# Side-chain changes in a minibinder against the transcriptional activator Btr

The starting design was a helical minibinder of 63 residues, modelled with its first two helices against the HTH-type transcriptional activator Btr from Gammaproteobacteria.

Target sequence, possibly a single domain: MMLSLLQRHAAVPIAGKPGKEHRAVTLAKELLQAHLAAPPSLEELAAAVNLSPFHFARVFRRATGMPPHTWLMQQRIARARALLQGGCLPLEVATQLGFADQSHLSRQFKQVYGVGPGAYRSARQLPGS

Starting binder sequence: MTKRELAEAFLREIDRALDAGELDEARGMAADLAGWIPEGDPVKRFFLEEFDRRYRAGRRRHQ

Predicted structure:
């Protein structure tokens, strides 16, 4: 029997990092990934896991190696790469993922991948690449 | 809680980290809160300027 999506929100103990802080980070990641374009605020994330905003950000950083906004931006950039490979235009990508504008996407994308999203799209489109 | 109140709460915690000599922790937490505040919100400049002042003072105390 395959585990359903109904069970993936259940808290489970894990080896090495037990307790409520692990479950808080897991829930926060799920909320951020489900809402990349319009994520919960820092206050809303912290409230959802019953932590103050500062404590939540510290717990998140300790568990993942980076604070929550940095983590969110990395998720957005990874999704941007996939959309560009699939043929989406950079303006559409910026809108779809909640970047302030195409320039904001371009700066963040270039910092990670070394090239702008337009150049990346042209080089990586599936048909005819 | 308003964005200004959130920023002031973070600055209090950042002061605690700076007093403990945790300079990298303070810088990382400040950068993250700044990322949550939209570019057009004046609280962002307020927060970053207050952080910079505290960070420079903290760095001098722990050099």
């Amino acid at each position: 029997m395959m585990l359903s999506l109904l069970q993936r929100h259940a808290a489970v103990p894990i080896a090495g990092k037990p307790g409520k802080e692990h479950r808080a980070v897991t829930l926060a990641k799920e909320l951020l990934q489900a809402h990349l374009a319009a994520p919960p605020s820092l206050e809303e994330l912290a409230a959802a896991v019953n932590l103050s905003p500062f404590h939540f950000a510290r717990v998140f950083r300790r568990a993942t190696g980076m604070p929550p906004h940095t983590w969110l931006m990395q998720q957005r950039i990874a999704r941007a790469r996939a959309l560009l490979q699939g043929g989406c235009l950079p303006l559409e990508v910026a809108t779809q993922l909640g970047f302030a504008d195409q320039s904001h996407l371009s700066r963040q994308f270039k910092q990670v991948y070394g090239v702008g999203p337009g150049a990346y799209r042209s080089a990586r489109q599936l048909p005819g690449s | 809680m308003t964005k200004r109140e959130l920023a002031e709460a973070f600055l209090r915690e950042i002061d605690r980290a700076l007093d403990a000599g945790e300079l990298d922790e303070a810088r990382g937490m400040a950068a993250d809160l700044a990322g949550w505040i939209p570019e057009g919100d004046p609280v962002k400049r307020f927060f970053l300027e207050e952080f910079d002042r505290r960070y420079r003072a903290g760095r001098r105390r722990h050099q």

On binder helix 1, Leu6 lay against target Glu43 and Pro53, Phe10 covered target Leu42, Pro53 and Phe54, and Glu13 also touched Phe54. On helix 2, Trp36 nestled among target Ser41, Leu42, Leu45, Pro68 and His69. Salt bridges joined binder Lys3 to target Glu43, and binder Glu25 to target Arg58 and Arg61.

All structures and effects described here were computed, and none was confirmed by experiment. Each mutant carried changes in the binder and was compared with its parent, the best design so far, called the reference.

## 1. Met1His, Lys3Ile, Phe10Tyr and Glu13Arg

This mutant ranked worse than the starting design. Ile3 could not keep the salt bridge to target Glu43. Tyr10 still touched target Phe54 but traded packing on Leu42 and Pro53 for a hydrogen bond to the Pro53 backbone, while Arg13 stayed against Phe54. Either loss may have mattered, but neither was tested alone.

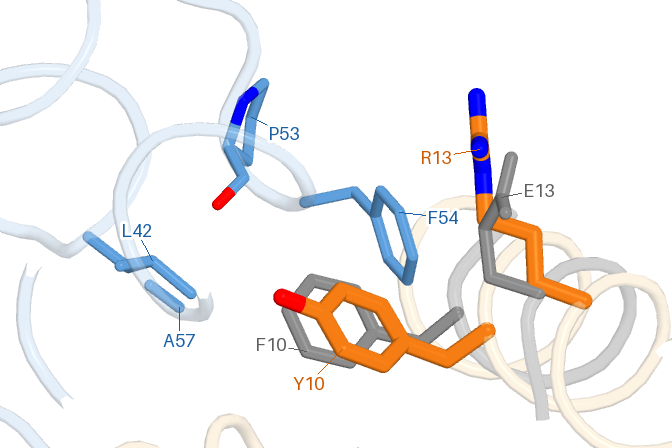
Phe10Tyr and Glu13Arg, with old side chains in gray, new ones in orange, and target Leu42, Pro53, Phe54 and Ala57 in blue. Throughout, dashed lines are the polar contacts of just the one model drawn; the text follows the consensus of the predictions, so the two can differ.

## 2. Glu13Asp

Predicted affinity fell sharply with Glu13Asp. Glu13 had rested on target Phe54, and the mutant could not be placed reliably on the target. Since the charge was unchanged, glutamate's extra methylene may have been needed to reach the ring or stabilize helix 1.

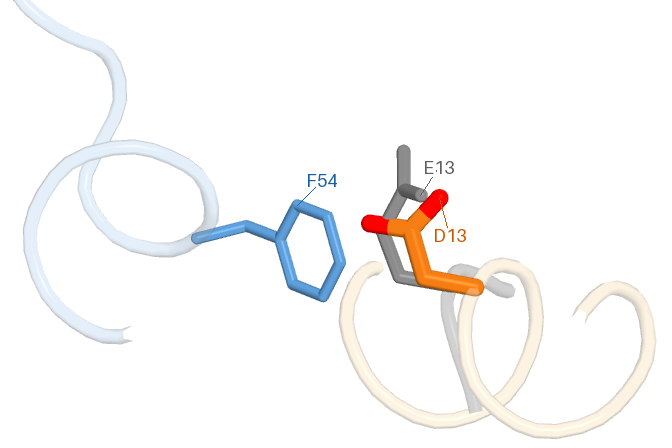
Glu13Asp beside target Phe54.

## 3. Phe10Asp

Phe10Asp was predicted to be very harmful, and no dependable binding mode emerged. The ring had covered target Leu42, Pro53 and Phe54, a nonpolar patch where a small, charged side chain would probably be costly to bury.

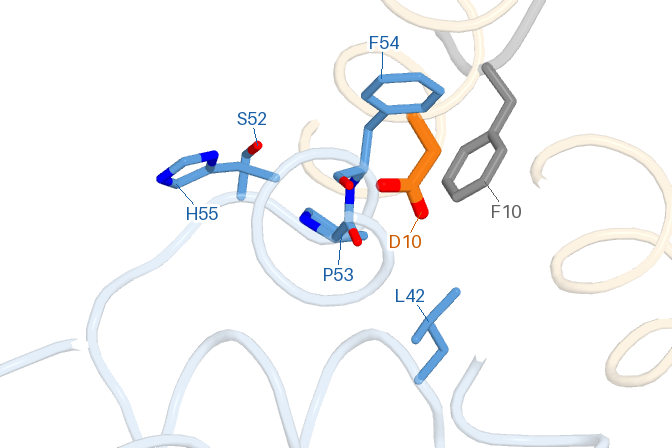
Phe10Asp overlaid on the reference pose, near target Leu42, Pro53 and Phe54.

## 4. Phe10Leu, Met29Val and Asp32Asn

Together these changes were expected to give a much weaker binder, and its position was uncertain. Besides removing the Phe10 ring, they altered Met29, which had touched target Phe54 and Ala57, and Asp32, which had hydrogen-bonded to the backbone of target His69 and Thr70. Their separate costs remained unknown.

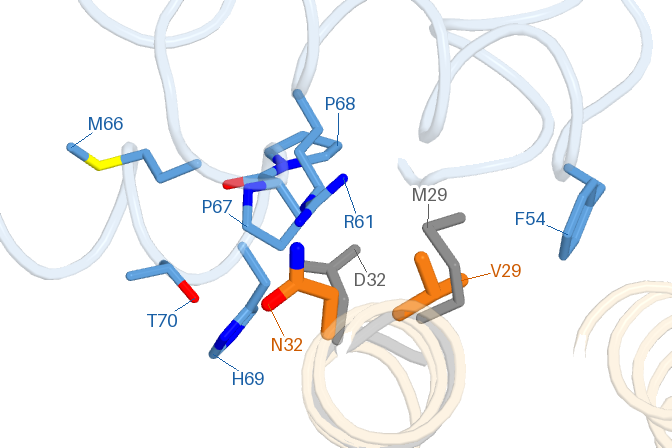
Asp32Asn and Met29Val superimposed on the reference pose, with target Phe54, His69 and Thr70.

## 5. Leu33Ile

The Leu33Ile mutant ranked far worse and lacked a convincing docked structure. Leu33 had only grazed target Leu42, so contacts did not explain the result. A β-branched side chain may have disturbed the packing of helix 2.

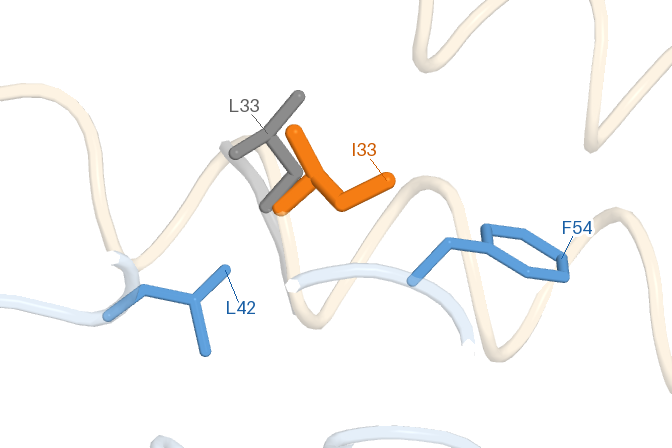
Leu33Ile placed on the reference pose, near target Leu42 and Phe54.

## 6. Glu25Tyr

Glu25Tyr was predicted to diminish binding greatly, leaving the complex poorly defined. A neutral tyrosine could not reproduce the salt bridges to target Arg58 and Arg61, which suggested that this basic patch favored an acidic partner.

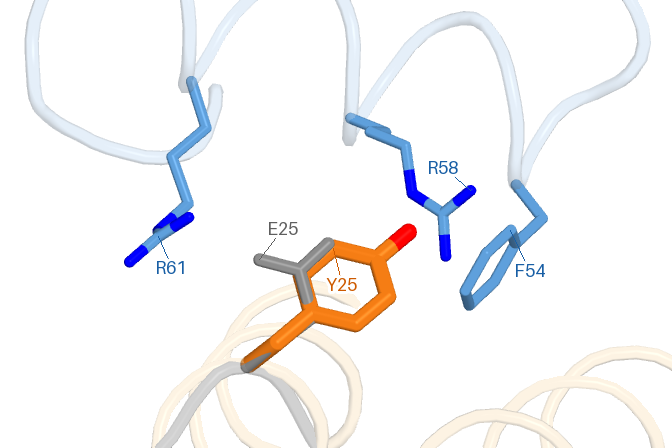
Glu25Tyr overlaid on the reference pose, with target Phe54, Arg58 and Arg61.

## 7. Glu25Asp

Predicted affinity rose with Glu25Asp, and this mutant became the reference. The shorter acid paired with target Arg61 and Arg62 instead of Arg58 and Arg61. Binder Asp32 left target Pro67, packed against Ala57 and Arg61, and formed a salt bridge with the latter. This added pairing may have outweighed the contacts lost by binder Lys3 and Met29 with target Glu43 and Ala57, respectively.

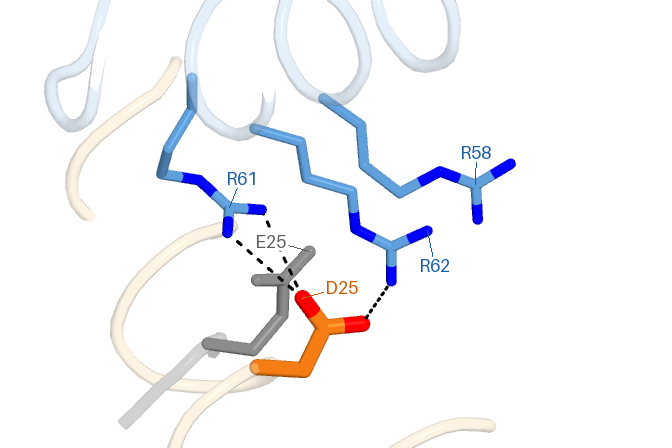
Glu25Asp beside target Arg58, Arg61 and Arg62.

## 8. Asp25Tyr, Gly28Asp and Asp32Gln

This combination ranked far below the new reference, with no trustworthy pose. Both Asp25 and Asp32 had formed salt bridges with target Arg61, and the Gly28 backbone had hydrogen-bonded to it. A new acid at position 28 apparently could not replace those removed, and may itself have crowded the site.

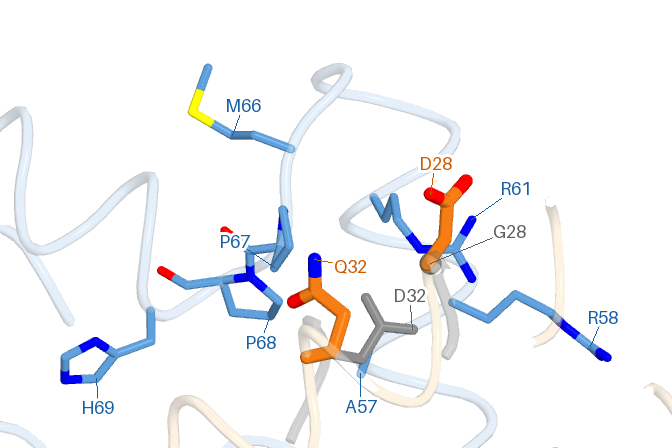
Asp32Gln and Gly28Asp laid over the reference pose, near target Ala57, Arg58 and Arg61.

## 9. Phe10Ile, Glu13Asp, Asp25Tyr and Gly28Ala

A much weaker binder was expected from these changes, and its placement was unresolved. They affected both the packing around target Phe54 and the pairing with target Arg61 and Arg62. Asp13 and Tyr25 had each already ranked poorly as single changes.

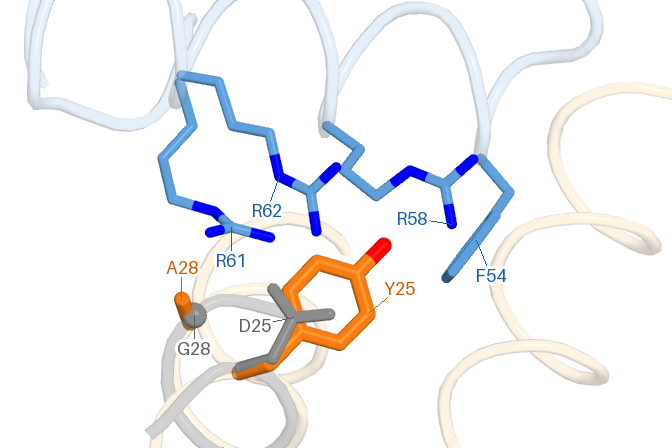
Asp25Tyr and Gly28Ala set on the reference pose, with target Arg58, Arg61 and Arg62.

## 10. Met1Leu, Phe10Asn and Leu33Asp

These changes were predicted to be severely harmful, and no clear interface was obtained. Polar side chains replaced Phe10 and Leu33 near target Leu42, plausibly weakening the nonpolar interface or the binder's own core. Met1 had made only marginal contact with target Glu43.

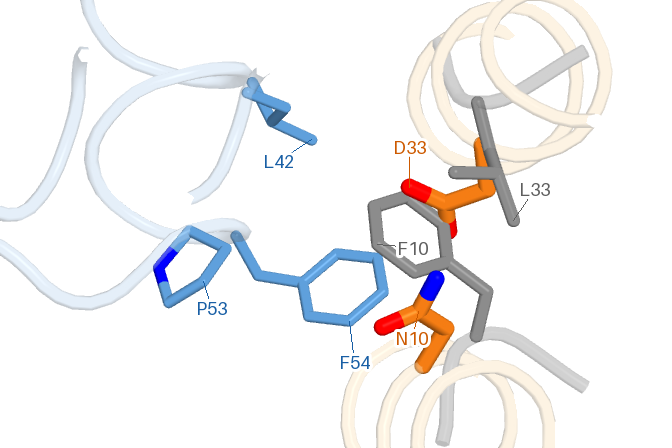
Phe10Asn and Leu33Asp near target Leu42, Pro53 and Phe54.

## 11. Met29Gln

With Met29Gln, predicted affinity fell steeply. Gln29 touched target Phe54 as methionine had, so its own contacts offered no explanation. However, binder Asp32 moved from target Ala57 and Arg61 toward Pro67 and His69, and the loss of its salt bridge may have contributed.

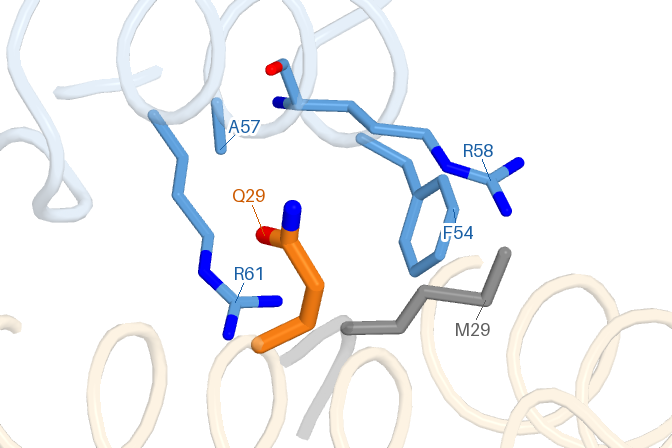
Met29Gln with target Phe54, Ala57, Arg58 and Arg61.

## 12. Lys3Arg, Phe10Tyr, Glu13Gln and Glu49Arg

This mutant ranked far worse and could not be docked with confidence. In the reference, neither Lys3 nor Glu49 had consistently touched the target, whereas Phe10 and Glu13 both met target Phe54. Suspicion therefore fell on the latter pair, although neither change was isolated.

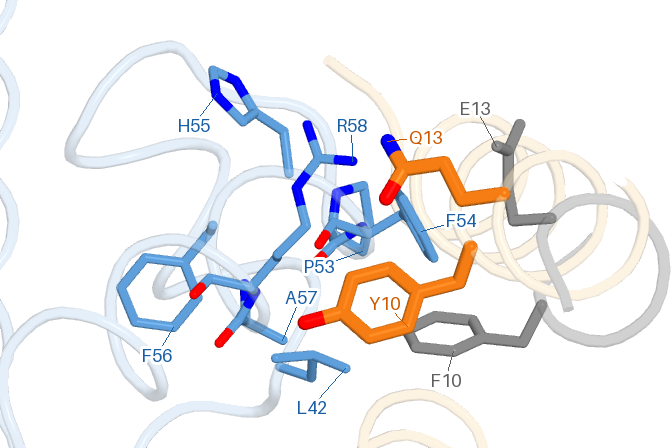
Phe10Tyr and Glu13Gln superimposed on the reference pose, near target Leu42, Pro53 and Phe54.

## 13. Phe10Ile, Leu33Asn and Trp36Phe

Binding was predicted to diminish greatly with this set, and the binder's orientation was uncertain. Trp36 had spanned the target surface from Leu42 and Leu45 to Pro68 and His69. Smaller residues there and at position 10 may have left gaps, while Asn33 added polarity nearby.

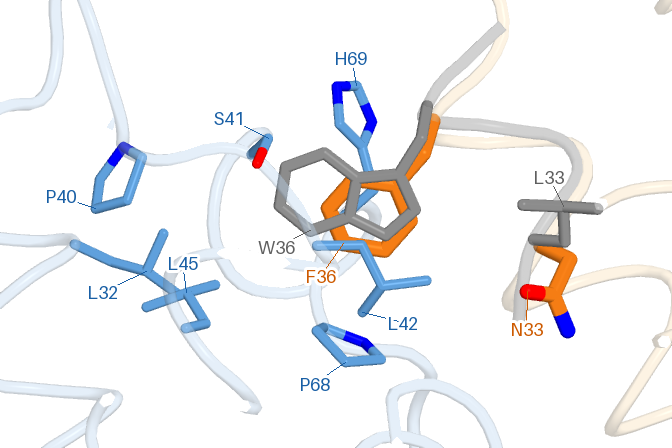
Trp36Phe and Leu33Asn overlaid on the reference pose, with target Leu42, Leu45, Pro68 and His69.

## 14. Met29Gln, Gly35Pro and Phe46Trp

These changes were predicted to boost binding, and all were carried forward. Gln29 remained against target Phe54. Pro35 packed against target His69, replacing the backbone hydrogen bond made by glycine, while position 46 in helix 3 had no lasting target contact before or after.

Because Met29Gln alone had ranked far worse against the same reference, Pro35, Trp46 or both evidently compensated. Proline may have stiffened the end of helix 2, or tryptophan may have improved internal packing.

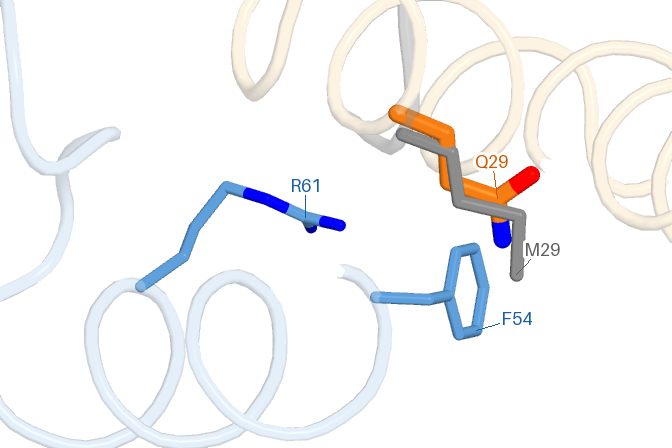
Met29Gln beside target Phe54 and Arg61.

## 15. Lys3Arg, Asp25Glu, Gln29Asp and His62Phe

This mutant was expected to be a stronger binder and became the reference. Asp25 had by then paired only with target Arg61, whereas Glu25 reached Arg58, Arg61 and Arg62. Asp29 kept the contact with target Phe54 and added salt bridges to Arg58 and Arg61.

Arg3 lost the bridge to target Glu43 that Lys3 had regained, and binder position 62 remained without persistent target contact. Fuller pairing with the target's arginines was the likeliest explanation, though no single change could be credited.

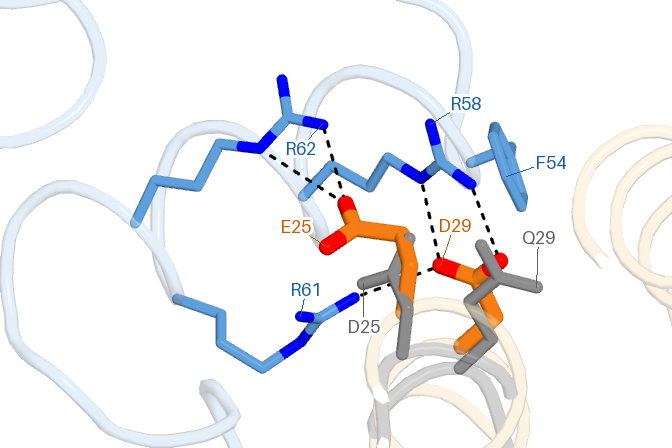
Asp25Glu and Gln29Asp with target Phe54, Arg58, Arg61 and Arg62.

## 16. Met1Gln, Glu25Asp, Leu33Gln and Trp36Leu

Predicted affinity fell markedly for this mutant, which yielded no credible complex. Leucine probably could not cover the surface that Trp36 had occupied between target Leu42 and His69. A polar residue at position 33 may have added to the cost, and Asp25, although favored earlier, was not tested alone in this background.

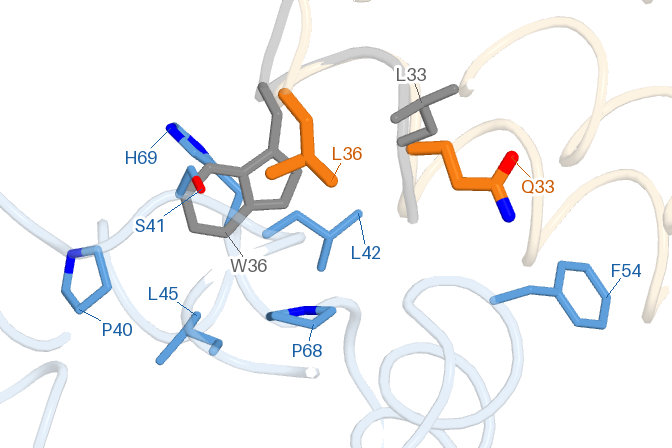
Trp36Leu and Leu33Gln placed on the reference pose, near target Leu42, Leu45, Pro68 and His69.

## The final design and what the predictions favored

Mutant 15 was the best overall, ranking far better than the start, with a confidently predicted interface. Its net changes were Lys3Arg, Met29Asp, Gly35Pro, Phe46Trp and His62Phe.

Final binder sequence: MTRRELAEAFLREIDRALDAGELDEARGDAADLAPWIPEGDPVKRWFLEEFDRRYRAGRRRFQ

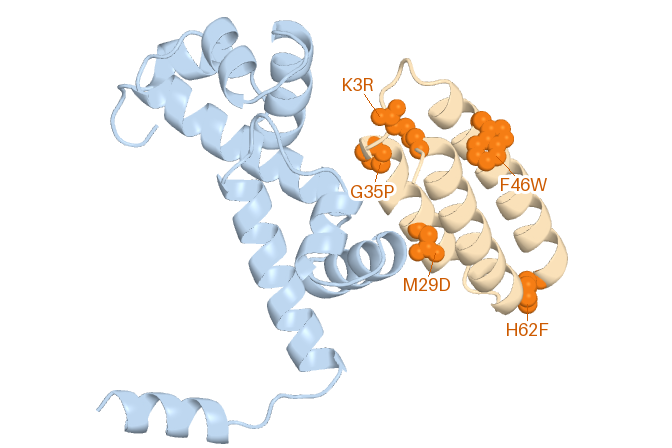
The final complex, with the target in pale blue, the binder in pale orange, and side chains that differ from the start as orange spheres.

The predictions favored a nonpolar center bordered by acids. Binder Phe10 and Trp36 supplied large aromatic surfaces for the target patch formed by Leu42, Leu45, Pro53, Phe54, Pro68 and His69, supported by binder Leu6, Glu13 and Pro35. Acids at binder positions 25, 29 and 32, along one face of helix 2, matched target Arg58, Arg61 and Arg62. Either aspartate or glutamate served at position 25, with the better length possibly depending on its neighbors.

Single changes argued against aspartate at position 10 or 13, tyrosine at 25, isoleucine at 33, and glutamine at 29 without accompanying changes. Every mutant that replaced Phe10, Glu13, Leu33 or Trp36 ranked worse, although Trp36 was changed only in combinations. The predictions thus favored preserving these residues and adjusting the acidic face opposite the target's arginines.